Biochemist: What are the two sequences?

Structural biologist: The target is a peptidase A2 domain-containing protein from unclassified Elusimicrobiota, possibly just one domain of it: MHFVRFRYQRRKSLILGIVLRPIVSIKVYSKNSVIIVDDVLADTGADITVLPRNLGELLVDDITKGKYVEIKGVVPSANLISYIHHFKIKLGEKIFPVPVAVADSDNVPPILGRCKALDLFNVKFNKGREVIFLGDNKEHNR

The starting design is a 63-residue minibinder: MLEFEFDSEEDRDKFVRLMRKVRKEMKEEIKENGLSPSRAYRKIVKKALKLMGKKVVVRLKRR

Computed backbone of the complex, before any changes:
Amino acid sequence: MHFVRFRYQRRKSLILGIVLRPIVSIKVYSKNSVIIVDDVLADTGADITVLPRNLGELLVDDITKGKYVEIKGVVPSANLISYIHHFKIKLGEKIFPVPVAVADSDNVPPILGRCKALDLFNVKFNKGREVIFLGDNKEHNR
Amino acid sequence: MLEFEFDSEEDRDKFVRLMRKVRKEMKEEIKENGLSPSRAYRKIVKKALKLMGKKVVVRLKRR
Repeated sequence: MHFVRFRYQRRKSLILGIVLRPIVSIKVYSKNSVIIVDDVLADTGADITVLPRNLGELLVDDITKGKYVEIKGVVPSANLISYIHHFKIKLGEKIFPVPVAVADSDNVPPILGRCKALDLFNVKFNKGREVIFLGDNKEHNR
Repeated sequence: MLEFEFDSEEDRDKFVRLMRKVRKEMKEEIKENGLSPSRAYRKIVKKALKLMGKKVVVRLKRR
């Protein structure tokens, strides 16, 4: 059973050498374009989806018109200034509106968080090899 | 890095012309506002996409 499946992708880690990460691909819709983002971390530790500033600037005229928020980092002295916007996002075949923190930095990786995103799915992180977003119709095929 | 997918070679050629046109039109604005090359590029792309009159698929590649 599955809705859509992504194999983990290899990434460098300063501590572990090479790790496998749950990287997914999404489409983000704007008025004039469909933006494909192929390097999105599926992150259950993130309350909200985060996109870098340079992507946000393609999606809206002024990112600062979104709700100002600061996202806490692991280090208490470093908060990420962000602005909340709503975008339509496609994951697999499902299109849905997502609240997105557009970071005030280009150097922030795209992250798919829980709110109105991961939480819409039964999500299986399978043996560190793949992430599967499960569809209802296929789960009970016995 | 941005990659663009077009429905036809005609659309691709139109987009290339629009990028050149917009870059020329925005030259003074870019200088006056001190925009970084990366931000200037994205503003030019955004305006060119508006002028295409149809939706273009853009892929954001990992660096």

All structures and outcomes here are computed, with each change judged by how a model rates the predicted interface, and nothing is measured.

Biochemist: Where does the binder sit?

Structural biologist: Its second strand pairs with the target strand running from S33 to V37. Binder V56, V58 and L60 make the backbone hydrogen bonds, and R59 forms a salt bridge with target D38. The binder's second helix lies by the target helix spanning R53 to L58 and the following loop, where binder K46 and K50 pair with target D61.

Biochemist: What does L2R+E5R do to the binder?

Structural biologist: Predicted affinity falls. Both positions are in the first strand, where L2 rests against target L58 and E5 grazes target I36. With two arginines, the model cannot place the binder reliably. Charge may suit those hydrophobic neighbours poorly, but neither change is isolated.

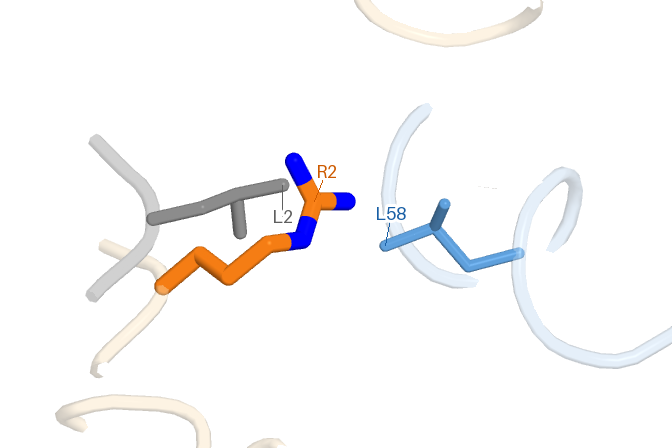
L2R is overlaid on the earlier pose near target L58, with the old side chain gray, the new one orange and target residues blue. These views use one predicted model apiece and draw its polar contacts as dashes; the text counts only contacts that most of the models share.

Biochemist: And V56M+V58I, in the pairing strand?

Structural biologist: The prediction is about level, so the starting design remains the incumbent, our best so far. Both positions keep their backbone bonds, 56 to target N32 and V34, and 58 to target V34 and I36. I58 adds contact with target S33, without a net benefit in this pair.

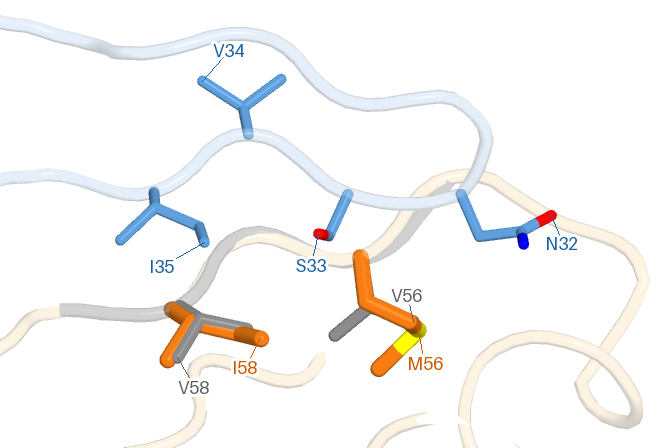
V56M+V58I is shown beside target N32, S33, V34 and I35.

Biochemist: What about L60W?

Structural biologist: Predicted affinity rises sharply, and this variant becomes the incumbent. Leucine, at the end of the pairing strand, bonds to the backbone of target I36 and touches target L55. Tryptophan keeps both and also reaches target V37, P52, N54 and P110. Its broad ring probably fills a largely hydrophobic hollow that leucine only partly occupies. Binder R42 also gains salt bridges to target E57 and D106.

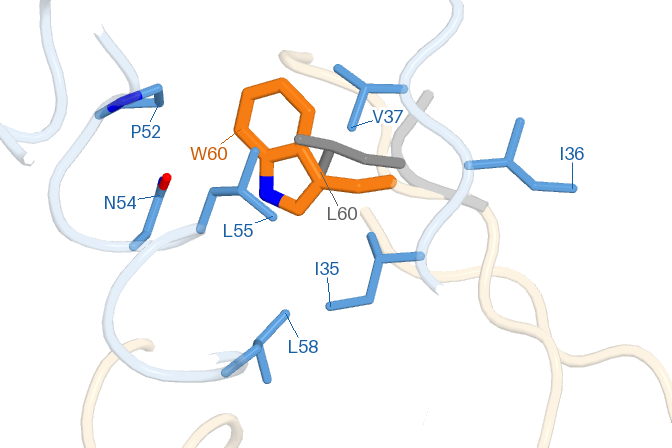
L60W is shown among target I36, V37, P52, N54, L55 and L58.

Biochemist: How does L49R+R59F fare?

Structural biologist: It comes out far behind in the prediction, with no dependable docking arrangement. L49, in the second helix, lies at the fringe of target N32 and S33, while R59 leans on target I36 and pairs with D38. Phenylalanine cannot make that salt bridge, and arginine may fit poorly at 49, but the blame cannot be divided.

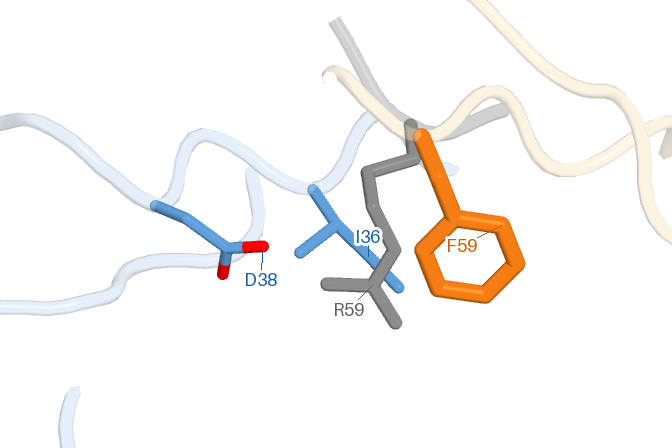
R59F is overlaid on the earlier pose beside target I36 and D38.

Biochemist: And V56A+R59Y?

Structural biologist: It is predicted to bind worse. A56 retains the backbone bonds, and Y59 still touches target I36 but loses the bridge to D38. That loss could matter, as could alanine's weaker preference for strands.

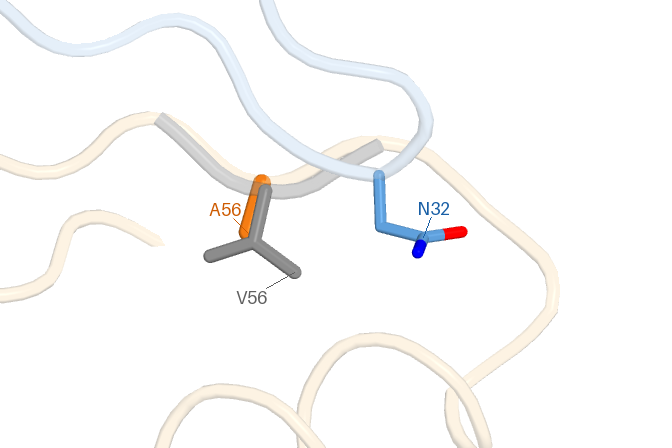
V56A is shown next to target N32.

Biochemist: What does R59N do alone?

Structural biologist: The predicted effect is negative. Asparagine stays against target I36 but gives up the bridge to target D38, which binder K61 takes over. Since D38 still has a partner, charge may not be the whole explanation; the short, polar side chain may also cover I36 less well.

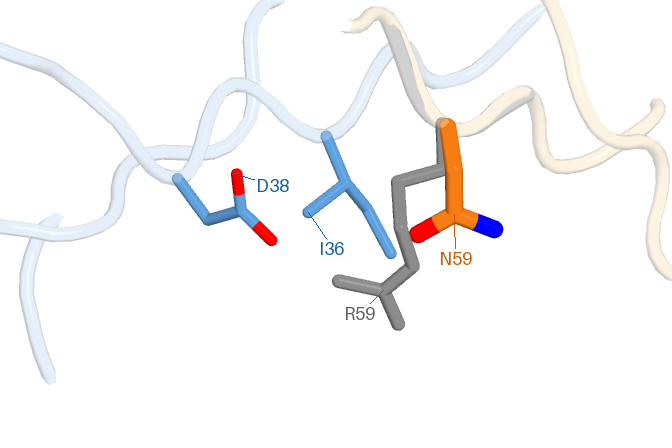
R59N is shown with target I36 and D38.

Biochemist: What about K55I, in the loop before that strand?

Structural biologist: This variant is superior by the score and takes over as incumbent. Lysine hydrogen-bonds to the backbone of target S30 and lies against N32 and S33. Isoleucine drops the hydrogen bond and keeps the other contacts. A compact, less flexible side chain may sit more comfortably here, though the contacts alone don't explain the gain.

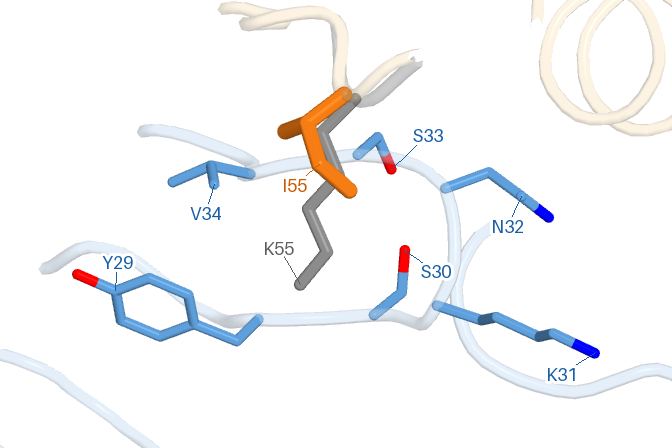
K55I is shown against the target stretch from Y29 to V34.

Biochemist: And L49A?

Structural biologist: Predicted affinity holds steady, so the incumbent stays. Alanine, like leucine, only brushes target N32 and S33, suggesting that bulk at 49 contributes little. Elsewhere, binder I55 gains contact with target V34, while binder K46 loses some with target D61.

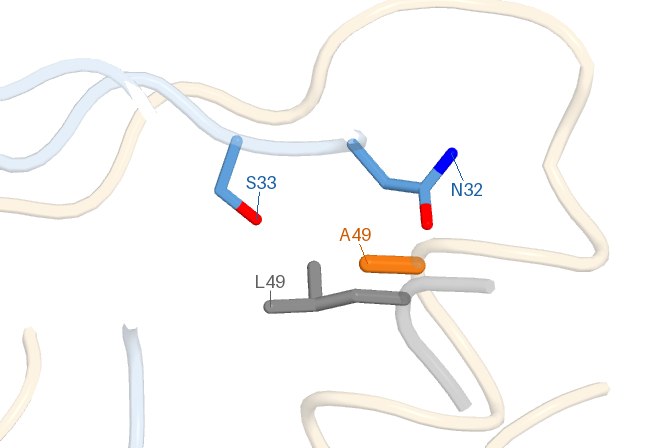
L49A is shown near target N32 and S33.

Biochemist: What happens with L49A+V58I?

Structural biologist: It comes out ahead in the prediction, and both changes enter the incumbent. A49 remains peripheral, while I58 keeps its backbone bonds and extends to target S33. Since L49A alone is neutral, the extra methyl group at 58 probably makes the difference. V58I brings no gain alongside V56M in the starting design, however, so its value seems to depend on context.

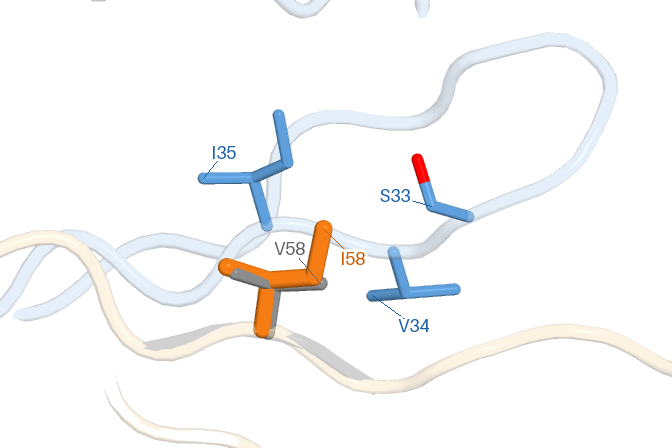
V58I is shown beside target S33, V34 and I35.

Biochemist: What does K46H do in the second helix?

Structural biologist: The prediction is essentially unchanged, and lysine stays. K46 hydrogen-bonds to the backbone of target E57 and V60, touches L58 and forms a salt bridge with D61. Histidine lies along target L58 to D61, hydrogen-bonding to L58 and D61, while binder K50 supplies a bridge to D61. The two polar networks appear comparable.

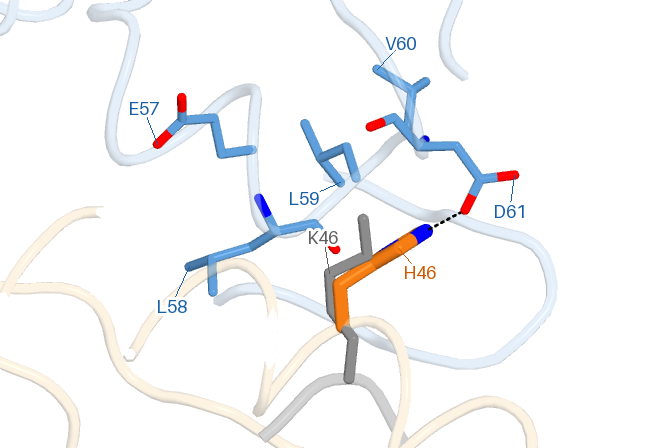
K46H is shown with target E57, L58, L59, V60 and D61.

Biochemist: And I55P?

Structural biologist: It ties with the incumbent by the score and is not kept. Isoleucine sits against target N32, S33 and V34, whereas proline only skims N32 and V34. Proline's rigidity may compensate in this loop, which would fit the idea that a compact residue suits position 55.

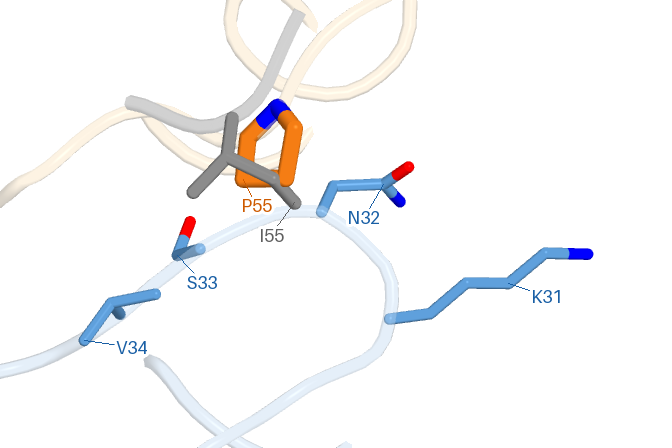
I55P is shown near target K31, N32, S33 and V34.

Biochemist: What about its neighbour, with K54R?

Structural biologist: The predicted effect is neutral, so the incumbent stands. Either side chain has only a glancing contact with target N32, and the charge is the same.

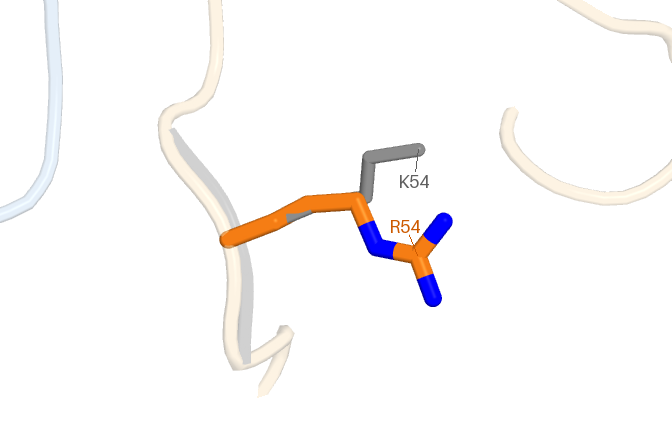
K54R is shown with no target residue close enough to draw.

Biochemist: Does S38D, in the second helix, make a difference?

Structural biologist: Predicted affinity barely moves, and serine stays. Neither residue makes lasting contact with the target, so the new negative charge has no evident partner there.

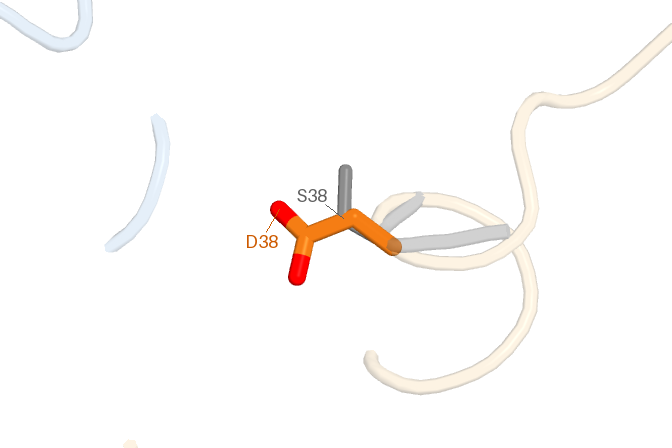
S38D is shown without target residues, as none is near enough.

Biochemist: How about K43H+K46H?

Structural biologist: The pair finishes level in the prediction and is not adopted. K43, also in the second helix, has no persistent target contact, while H43 touches and hydrogen-bonds to target E57. H46 again lies along target L58 to D61, and binder I58 loses its contact with target S33. An added hydrogen bond need not pay, perhaps because water competes for it.

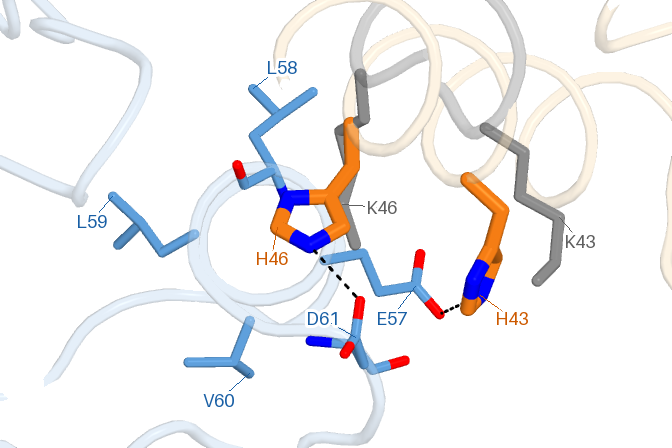
K43H+K46H is shown alongside target E57 through D61.

Biochemist: And K46H+I55P?

Structural biologist: It is predicted to bind about as well as the incumbent, which stays. H46 trades lysine's salt bridge for hydrogen bonding to target D61, and P55 loosens the contact with target N32 to V34. These changes are neutral together, as they are apart.

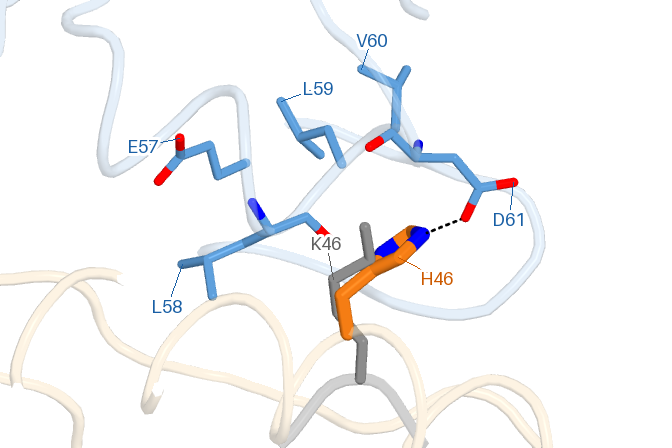
K46H is shown facing target E57 through D61.

Biochemist: What does N33K do in the binder's first helix?

Structural biologist: Nothing appreciable in the prediction, so it is not carried forward. The position has no regular contact with the target before or after.

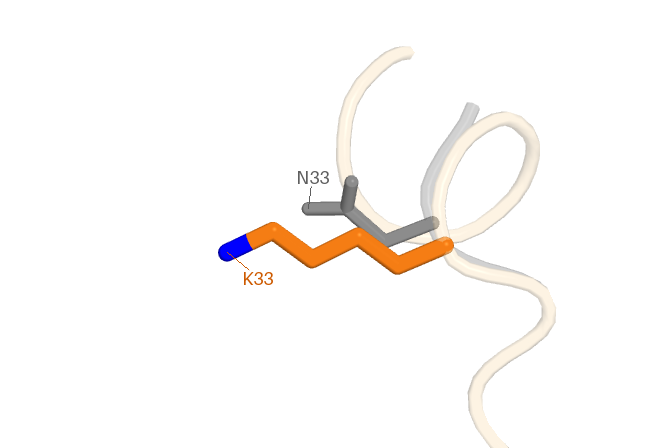
N33K is shown with no target residue in drawing range.

Biochemist: And K47H, in the second helix?

Structural biologist: Predicted affinity is much the same, and lysine remains. Unlike binder K46 next door, neither side chain at 47 engages the target consistently.

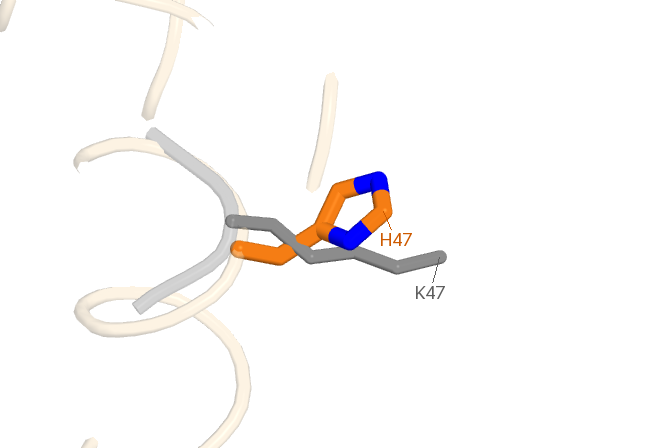
K47H is shown with no target residue nearby to draw.

Biochemist: What about R59H?

Structural biologist: It draws level by the score, leaving the incumbent in place. Histidine keeps the contact with target I36 and loses the bridge to D38, so that bridge looks dispensable, at least in this background. Asparagine shows the same pattern in an earlier incumbent yet falls behind, and the contacts don't explain the difference.

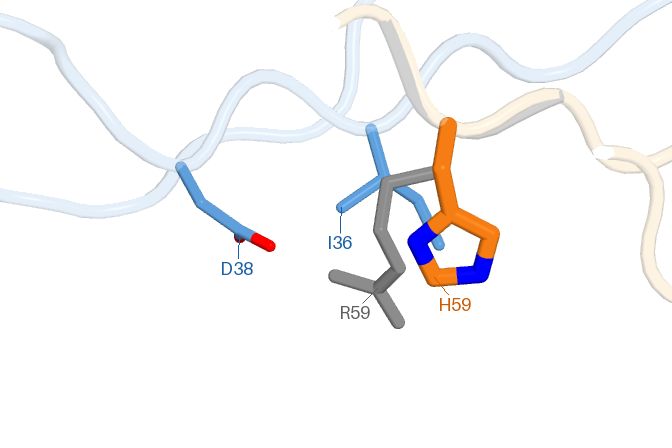
R59H is shown beside target I36 and D38.

Biochemist: And I58E?

Structural biologist: Predicted affinity falls steeply, and the model no longer settles on a convincing complex. Isoleucine sits mid-strand, touching target S33 and bonding to the backbone of V34 and I36. Glutamate probably puts a charge into sheltered, hydrophobic surroundings, and it favors strands less than valine or isoleucine does.

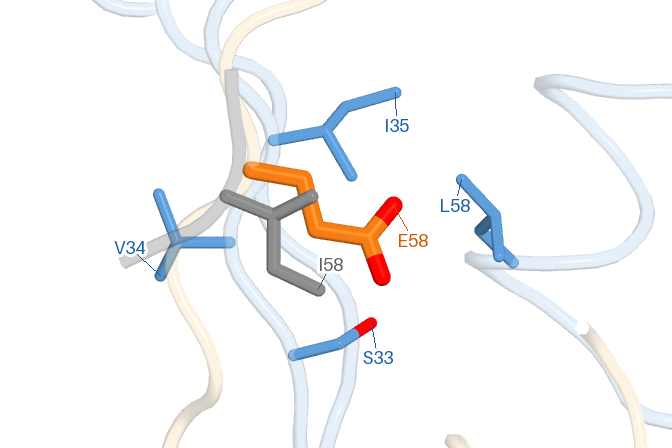
I58E is overlaid near target S33, V34, I35 and L58.

Biochemist: Which design is best overall?

Structural biologist: The one carrying L49A+K55I+V58I+L60W. It is predicted to bind far better than the start, with a confidently modelled interface: MLEFEFDSEEDRDKFVRLMRKVRKEMKEEIKENGLSPSRAYRKIVKKAAKLMGKIVVIRWKRR

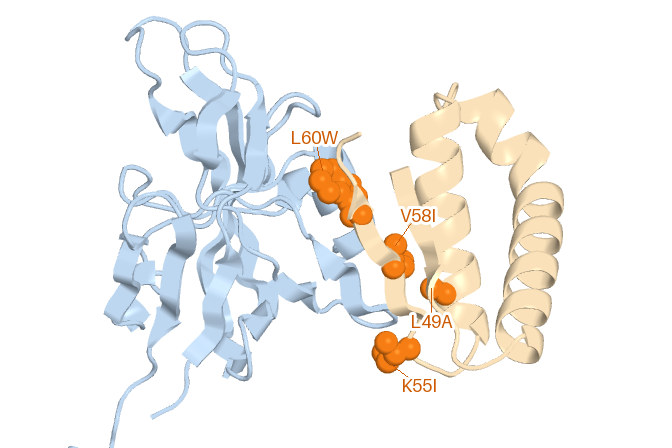
The final complex is shown with the target pale blue, the binder pale orange and the side chains that differ from the start as orange spheres.

Biochemist: So what does this target want from a binder?

Structural biologist: The predictions favor a strand paired with target N32 to I36 through the backbone of binder positions 56, 58 and 60. The largest gain comes from tryptophan at 60, against target V37, P52, N54, L55 and P110. Position 58 suits a branched hydrophobic residue, with isoleucine preferred alongside A49, and 55 suits a compact one, isoleucine or proline. At 59, arginine or histidine serves beside target I36 and D38.

On the binder's helix, R42 pairs with target E57, and lysine or histidine at 46 provides a polar partner for target D61. The changes tried at binder 33, 38, 43, 47 and 54 make little difference.

The predictions argue against glutamate at 58 and asparagine at 59. They also disfavor L2R+E5R, L49R+R59F and V56A+R59Y, though only as pairs, since none of those changes is assessed alone.